Our target is small ribosomal subunit protein uS7 from Roseiflexus castenholzii: MPRRGTIERRIPPPDPRYNSVLVQQFINKVMQRGKKSIAEKIVYQAFDLAAERLKKPAMEIFETAIRNAGPVIEVKPRRVGGATYQVPVEVKSDRRQSLAMRWLLMSARARSGKPMYERLAAELIDAYNNTGATIKRKEDVQRMAEANRAFSHYGRF

Our starting design is a 75-residue minibinder: GIEDMTPEELVAEQRRLLRAARASDSREEVKELIMGLFNAGLELLDRSDDVDLRGQSVEIHEDKRDFLRERYGGQ

The two are predicted to dock like this:
């Protein structure tokens, strides 16, 4: 049975440094095993490093990186007459941000040879400049969707 | 199944399916092969961090689109 029957949207309180819900959502995705203070340190150190290197405010870098990294279209399965087809669908804003954060984190973790905050800073800088592994993944998702846009599989094939 | 394939095997499977589709003169067979190609491509995109393999998969799907357009797309 659901606990108390309460299903409230889980918009976290803003982060303590930038007063940003978006930053807090990112901290929460970085967090492992409930260790929020470690996740905050990693994110803020990455922001500081990225801002230093680009000579730009950290929030501008982060918000632009998220905007650049979020796909606007993706492929989803659709079942028609016992067959499954892959159809392009528009990505809503909240999913766009969630995917961007997930891919940024995955790409940063895939880097090697540096502490996590440096890897995250490097990935943020790349995404801000519309390049790097995160942006490549966004581009690949969108190209896959476009490659499937021209065909409806509802019996026209 | 494709769930058990490595990312490299998923790319190879997509190439095989497209090659088979190009060689077939059966619309029903081409449809089945292309559906298999779709599913292998999505599985790879879902699981793989490999930029090169992901890029190869996207290129295969772009080739598939061009093939279907040439064969069936009398727009």
């Amino acid at each position: 049975m659901p606990r108390r029957g309460t299903i409230e949207r889980r918009i976290p309180p803003p982060d303590p440094r930038y007063n940003s819900v978006l930053v807090q959502q990112f901290i929460n995705k970085v967090m492992q095993r409930g260790k929020k203070s470690i996740a905050e340190k990693i994110v803020y150190q990455a922001f500081d490093l990225a801002a230093e290197r680009l000579k730009k405010p950290a929030m501008e870098i982060f918000e632009t990186a998220i905007r650049n990294a979020g796909p606007v279209i993706e492929v989803k399965p659709r079942r028609v007459g016992g067959a499954t087809y892959q159809v392009p669908v528009e990505v809503k804003s909240d999913r766009r941000q969630s995917l961007a954060m997930r891919w940024l984190l995955m790409s940063a973790r895939a880097r090697s040879g540096k502490p996590m905050y440096e890897r995250l800073a490097a990935e943020l800088i790349d995404a801000y400049n519309n390049t790097g592994a995160t942006i490549k993944r966004k581009e690949d998702v969108q190209r896959m969707a476009e490659a499937n846009r021209a065909f409806s599989h509802y019996g026209r094939f | 199944g494709i769930e058990d394939m490595t990312p490299e095997e998923l790319v190879a499977e997509q190439r095989r399916l497209l090659r088979a589709a190009r060689a077939s003169d059966s619309r029903e067979e081409v449809k089945e092969l292309i559906m298999g190609l779709f599913n292998a491509g999505l599985e790879l995109l879902d699981r793989s961090d490999d930029v090169d393999l992901r890029g190869q998969s996207v290129e295969i799907h772009e080739d598939k689109r061009d093939f279907l357009r040439e064969r069936y797309g009398g727009q």

The site has two parts. A target helix presents Arg137, Asp140, Arg143 and Met144 and leads on to the aromatic Phe151, Tyr154 and Phe157. Beside it lies a target strand, Ala83 to Gln86. The binder's second helix reaches both parts, while its third follows the target helix. All the structures and binding effects here come from computation, not experiment. We compare each variant with the reference, the best design so far, beginning with the starting sequence.

We begin in the binder's second helix with Leu42Ala, which leaves predicted binding about the same. Alanine touches target Gln86 just as leucine does. Elsewhere, binder Val58 gains contact with target Met144, while backbone hydrogen bonds to target Arg137 disappear. The reference keeps its leucine.

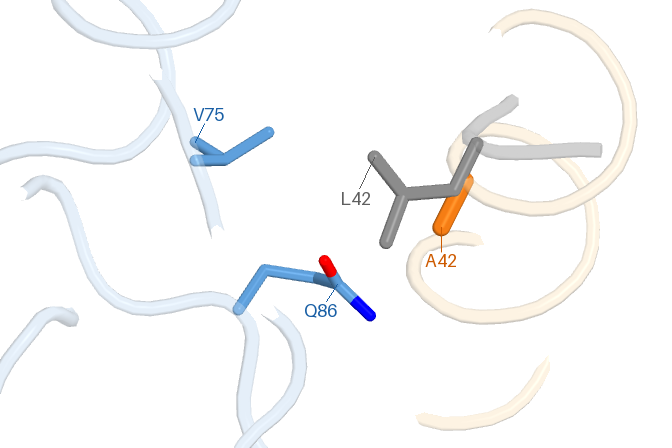
Leu42Ala is shown beside target Val75 and Gln86, with the old side chain gray, the new one orange and target residues blue. Each close-up shows one of several predicted models, with close polar atoms joined by dashes; the text counts only contacts that most of the models share.

One turn along, Leu45Met is predicted to be tolerated, without benefit. Leucine rests against target Met144, and the flexible methionine reaches Asp140 and Val141 as well. Touching more residues need not improve a design, and we leave this mutation behind.

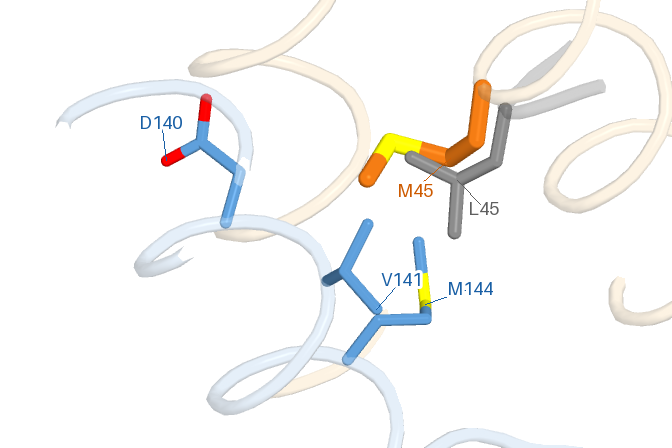
Leu45Met appears with target Asp140, Val141 and Met144.

With Glu59Arg, in the third helix, the modelled interaction is essentially unchanged. Both side chains only graze target Arg143, which probably explains why reversing the charge matters so little. Glutamate stays.

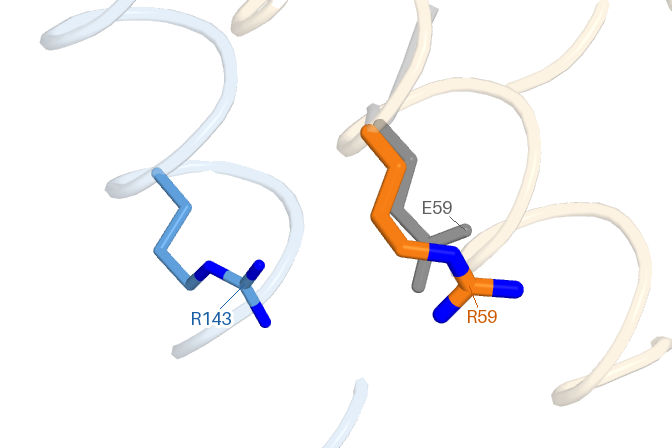
Glu59Arg is drawn near target Arg143.

Pairing Arg54Lys with Arg65Lys in the same helix makes predicted binding far weaker. In the reference, binder Arg54 forms a salt bridge with target Asp140, and binder Arg65 lies against target Ala147. The variant cannot be placed reliably on the target. Lysine keeps the charge, so arginine's reach or flat guanidinium group may matter, though we cannot say at which position.

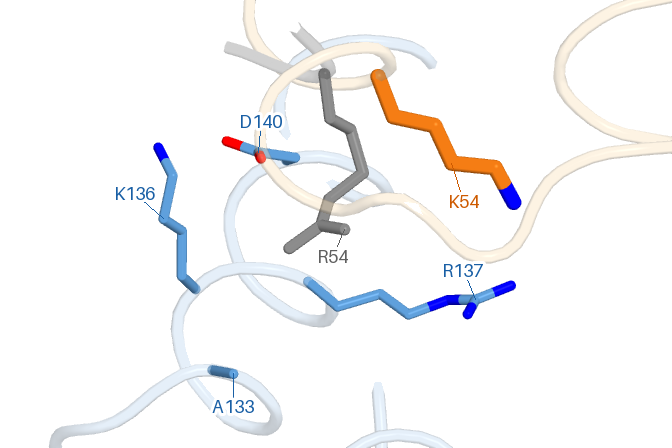
Arg54Lys is shown among target Ala133, Lys136, Arg137 and Asp140.

Arg27Glu with Val58Ala is predicted to destabilize the complex greatly. Arg27, early in the binder's second helix, hydrogen-bonds to the backbone of target Arg156 and Phe157, while binder Val58 sits against target Asp140 and Arg143. Glutamate cannot donate those bonds and alanine fills less space. Either could contribute, but there is no dependable model of this complex to inspect.

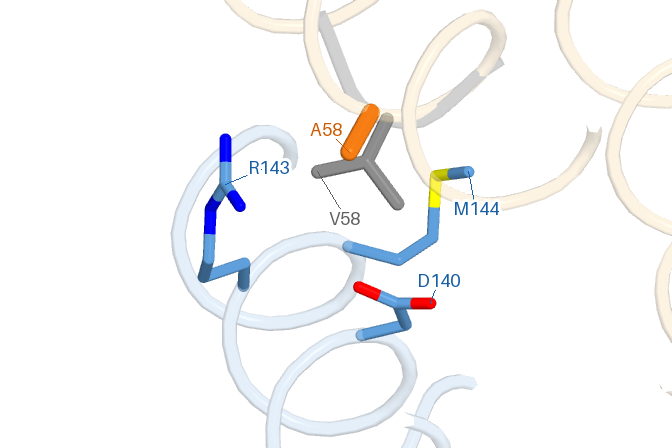
Val58Ala, laid onto the reference pose, appears with target Asp140, Arg143 and Met144.

The variant combining Leu45Lys and Leu68Met is predicted to bind much more weakly. These binder leucines cover separate hydrophobic spots, the first at target Met144 and the second at target Phe151 and Phe157. Burying a lysine's charge could be costly, but the variant's binding geometry is uncertain and the two effects cannot be separated.

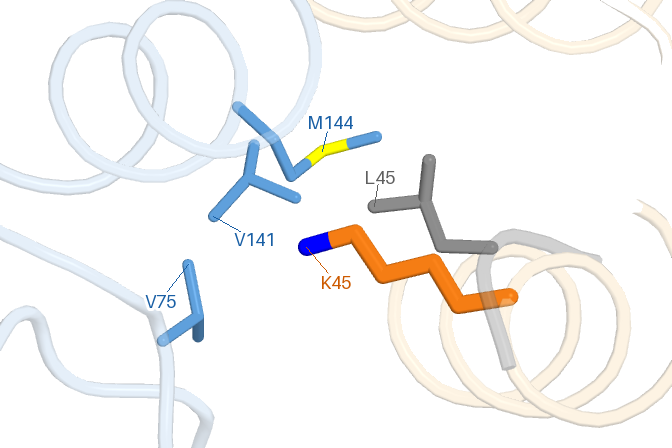
Leu45Lys, laid onto the reference pose, appears with target Val75, Val141 and Met144.

Leu68Val, late in the third helix, makes little difference to predicted binding. The shorter side chain loses target Phe151 but still meets Phe157, which seems to be enough. Our reference is still the starting design.

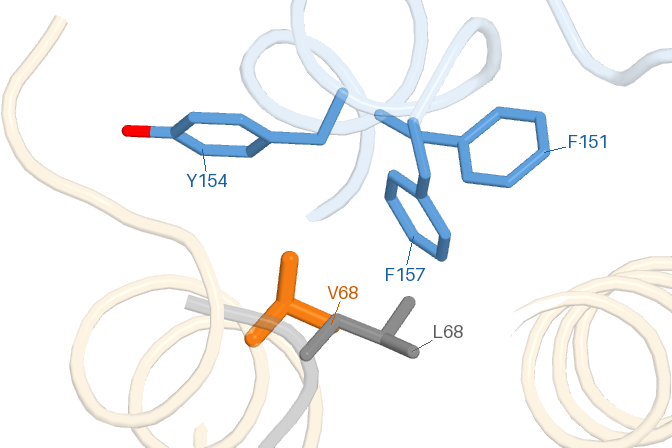
Leu68Val is drawn with target Phe151, Tyr154 and Phe157.

At the other end of that helix, Val51Gln is predicted to be advantageous. Valine touches target Lys136, and the longer glutamine also reaches Ala133. A polar side chain may suit this charged edge of the site. Meanwhile, binder Ile34 shifts from target Phe157 to Phe151. This variant becomes the reference.

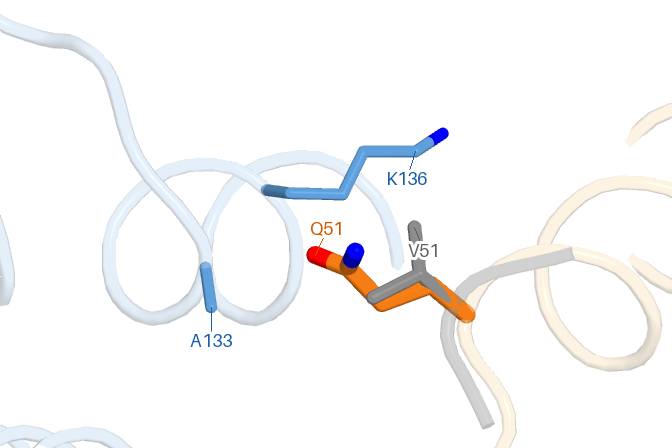
Val51Gln is shown beside target Ala133 and Lys136.

With Arg54Val, the modelled interaction gets weaker. Valine still touches target Asp140, but gives up the salt bridge to it and the contact with target Arg137. Those losses apparently outweigh any relief from having two positive charges close together, so arginine stays.

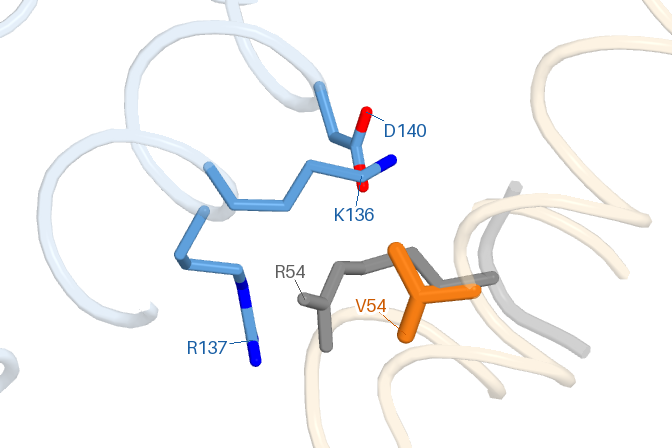
Arg54Val appears with target Lys136, Arg137 and Asp140.

Gln51Asp and Lys64Ala, both in the third helix, are together predicted to stabilize the complex. Aspartate only brushes target Ala133, and alanine drops the lysine's hydrogen bonds to target Asn148 and the Ala147 backbone. Binder Leu68 gains target Tyr154, but contacts are mostly lost, so they do not readily explain the result. Neither mutation can take the credit alone, and both enter the reference.

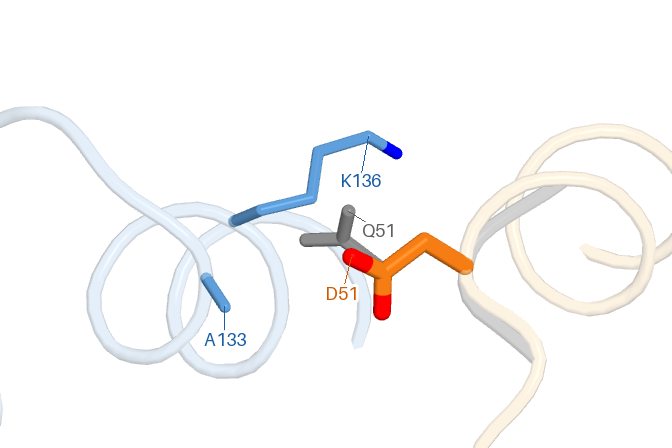
Gln51Asp is drawn near target Ala133 and Lys136.

Next, Glu62Asp with Gly73Phe is predicted to be severely damaging. In the third helix, aspartate keeps glutamate's salt bridge to target Arg143. In the loop beyond, glycine scarcely reaches target Tyr154, whereas phenylalanine lies against both Tyr154 and Phe157. These contacts do not account for the loss. A shorter acid or a less flexible loop might introduce strain.

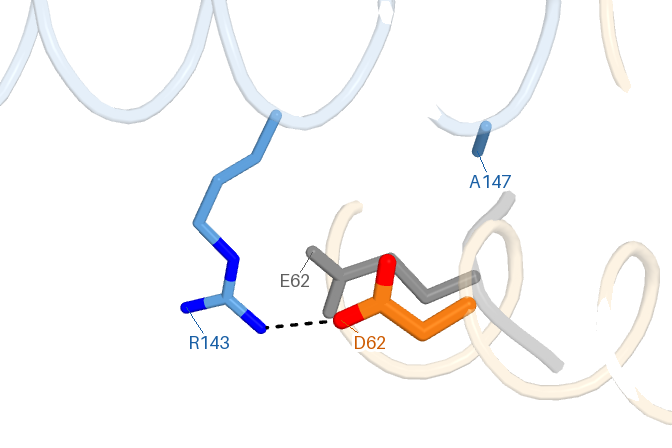
Glu62Asp is shown with target Arg143 and Ala147.

Ser57Met, in the third helix, leaves the modelled interaction about as strong as before. Methionine settles against target Met144, which serine hardly reaches, and binder Asn39 trades its hydrogen bond to target Gln86 for one to the Thr84 backbone. The mutation is not carried forward.

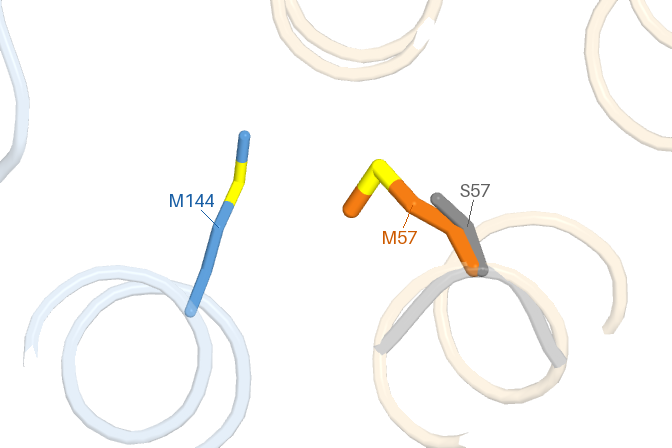
Ser57Met appears beside target Met144.

Now we return to Leu42Ala, and on the current reference it is predicted to bind more tightly. Here leucine touches target Val75 and Gln86, and alanine keeps only Gln86. Binder Asn39 gains packing against target Thr84 and a hydrogen bond to its backbone, while binder Lys31 reaches target Phe151. The smaller residue may let the second helix settle against the strand. Since the same mutation is neutral in the starting design, its value seems to depend on the surrounding sequence. Ala42 joins the reference.

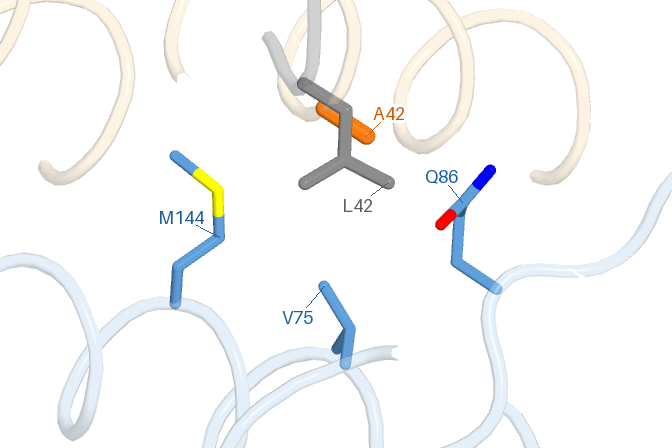
Leu42Ala is drawn with target Val75, Gln86 and Met144.

Predicted binding is weaker with Leu68Pro. Proline retains leucine's contacts with target Phe151 and Tyr154 and adds Phe157, although binder Lys31 loses target Phe151. The likely problem is the backbone, because proline lacks the amide hydrogen that a helix uses for hydrogen bonding. We keep leucine.

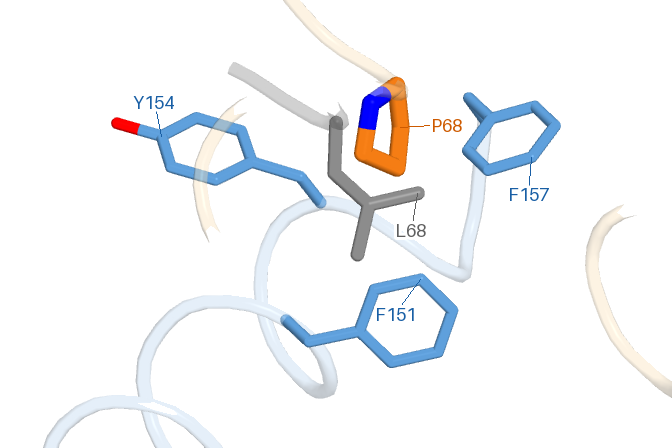
Leu68Pro is shown among target Phe151, Tyr154 and Phe157.

When Gly41Glu is combined with Glu62Asp, the modelled interaction gets far weaker. In the reference, Gly41 of the binder's second helix just grazes target Met144, and binder Glu62 pairs with target Arg143. No convincing arrangement emerges for the variant. A charged side chain may fit poorly near that methionine, but both variants containing Glu62Asp fare badly, so either mutation could be responsible.

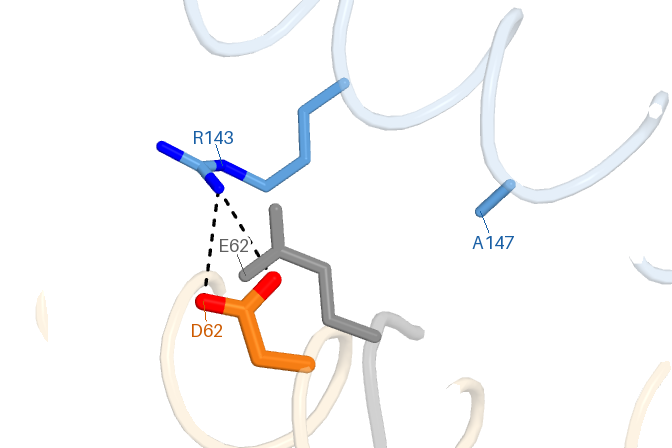
Glu62Asp appears beside target Arg143 and Ala147.

Lys31Val, in the second helix, is predicted to be roughly neutral. Valine holds on to target Phe157 but loses Phe151. Binder Arg27 gives up packing against target Phe157 and gains a hydrogen bond to the Tyr154 backbone, so the rearrangements may balance. Lysine stays.

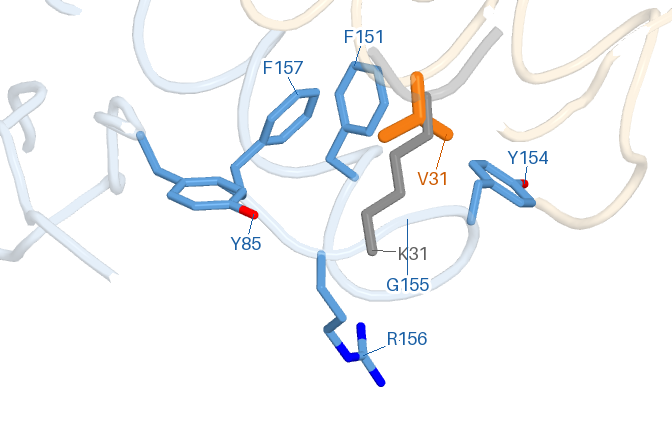
Lys31Val is drawn with target Tyr85, Phe151 and Tyr154 through Phe157.

In the loop before the second helix, Asp25Pro is predicted to be tolerated, with no gain. Neither residue makes lasting contact with the target, and loops often accommodate proline more easily than helices do. The reference is unchanged.

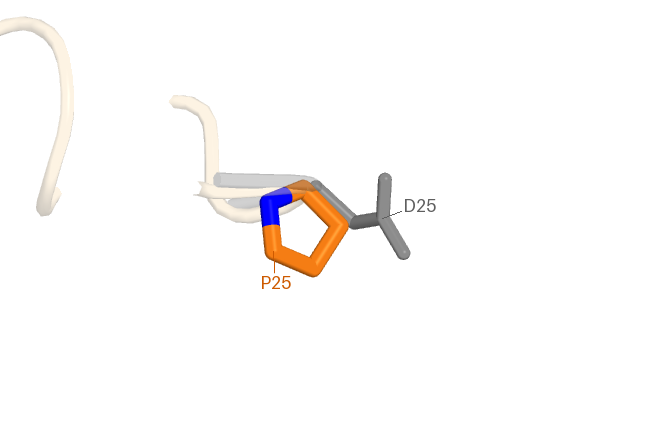
Asp25Pro is shown with no target residue close enough to draw.

Gly41Trp is predicted to destabilize the complex severely. Where glycine makes only glancing contact, tryptophan presses against target Met144 and Ala147. Binder Phe38 gains those partners too, but binder Lys31, Leu45 and Val58 lose target Phe151, Val141 and Asp140, respectively. The bulky ring may act as a wedge in the middle of the interface, and we keep glycine.

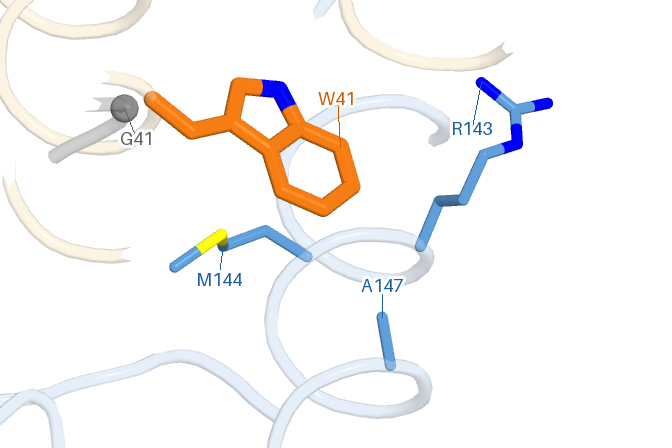
Gly41Trp appears with target Arg143, Met144 and Ala147.

With His61Ala, in the third helix, predicted binding is stronger. Alanine preserves histidine's contact with target Met144, and binder Phe38 now reaches target Met144 and Ala147. Removing the polar ring plausibly allows a closer hydrophobic fit, although the same Phe38 contacts appear with Gly41Trp and cannot be the whole explanation. This variant becomes the reference.

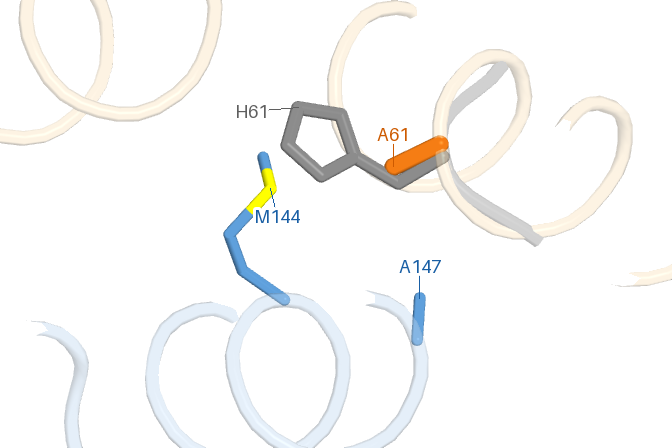
His61Ala is drawn beside target Met144 and Ala147.

The best design overall therefore carries Leu42Ala, Val51Asp, His61Ala and Lys64Ala. Its interface is modelled with confidence, and it is predicted to bind far more tightly than the starting design: GIEDMTPEELVAEQRRLLRAARASDSREEVKELIMGLFNAGAELLDRSDDDDLRGQSVEIAEDARDFLRERYGGQ

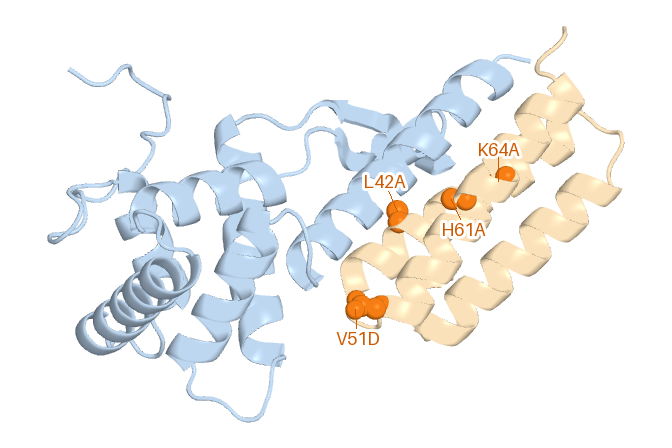
The whole final complex shows the target in pale blue and the binder in pale orange, with side chains that differ from the start as orange spheres.

So what does this target want from a binder? The predictions favor a hydrophobic center, with binder Phe38 and Leu45 against target Met144, and Val58 alongside. Binder Ile34, Met35 and Leu68 cover target Phe151, while binder Arg27, Lys31 and Tyr72 meet target Phe157. Around these sit polar partners: binder Asn39 hydrogen-bonds to the target strand, and binder Asp49, Arg54 and Glu62 form salt bridges with target Arg137, Asp140 and Arg143, respectively.

The predictions also favor small residues near the center, with glycine at binder position 41 and alanine at 61 and, in this background, at 42. A polar residue suits position 51, though aspartate there is supported only together with Ala64. They argue against bulk at 41, proline in the helix at 68 and removal of the Arg54 salt bridge, and the paired mutations suggest caution about shortening Glu62 or putting a charge at 45. Above all, they favor side chains that let the two binder helices fit the site over those that merely add contacts.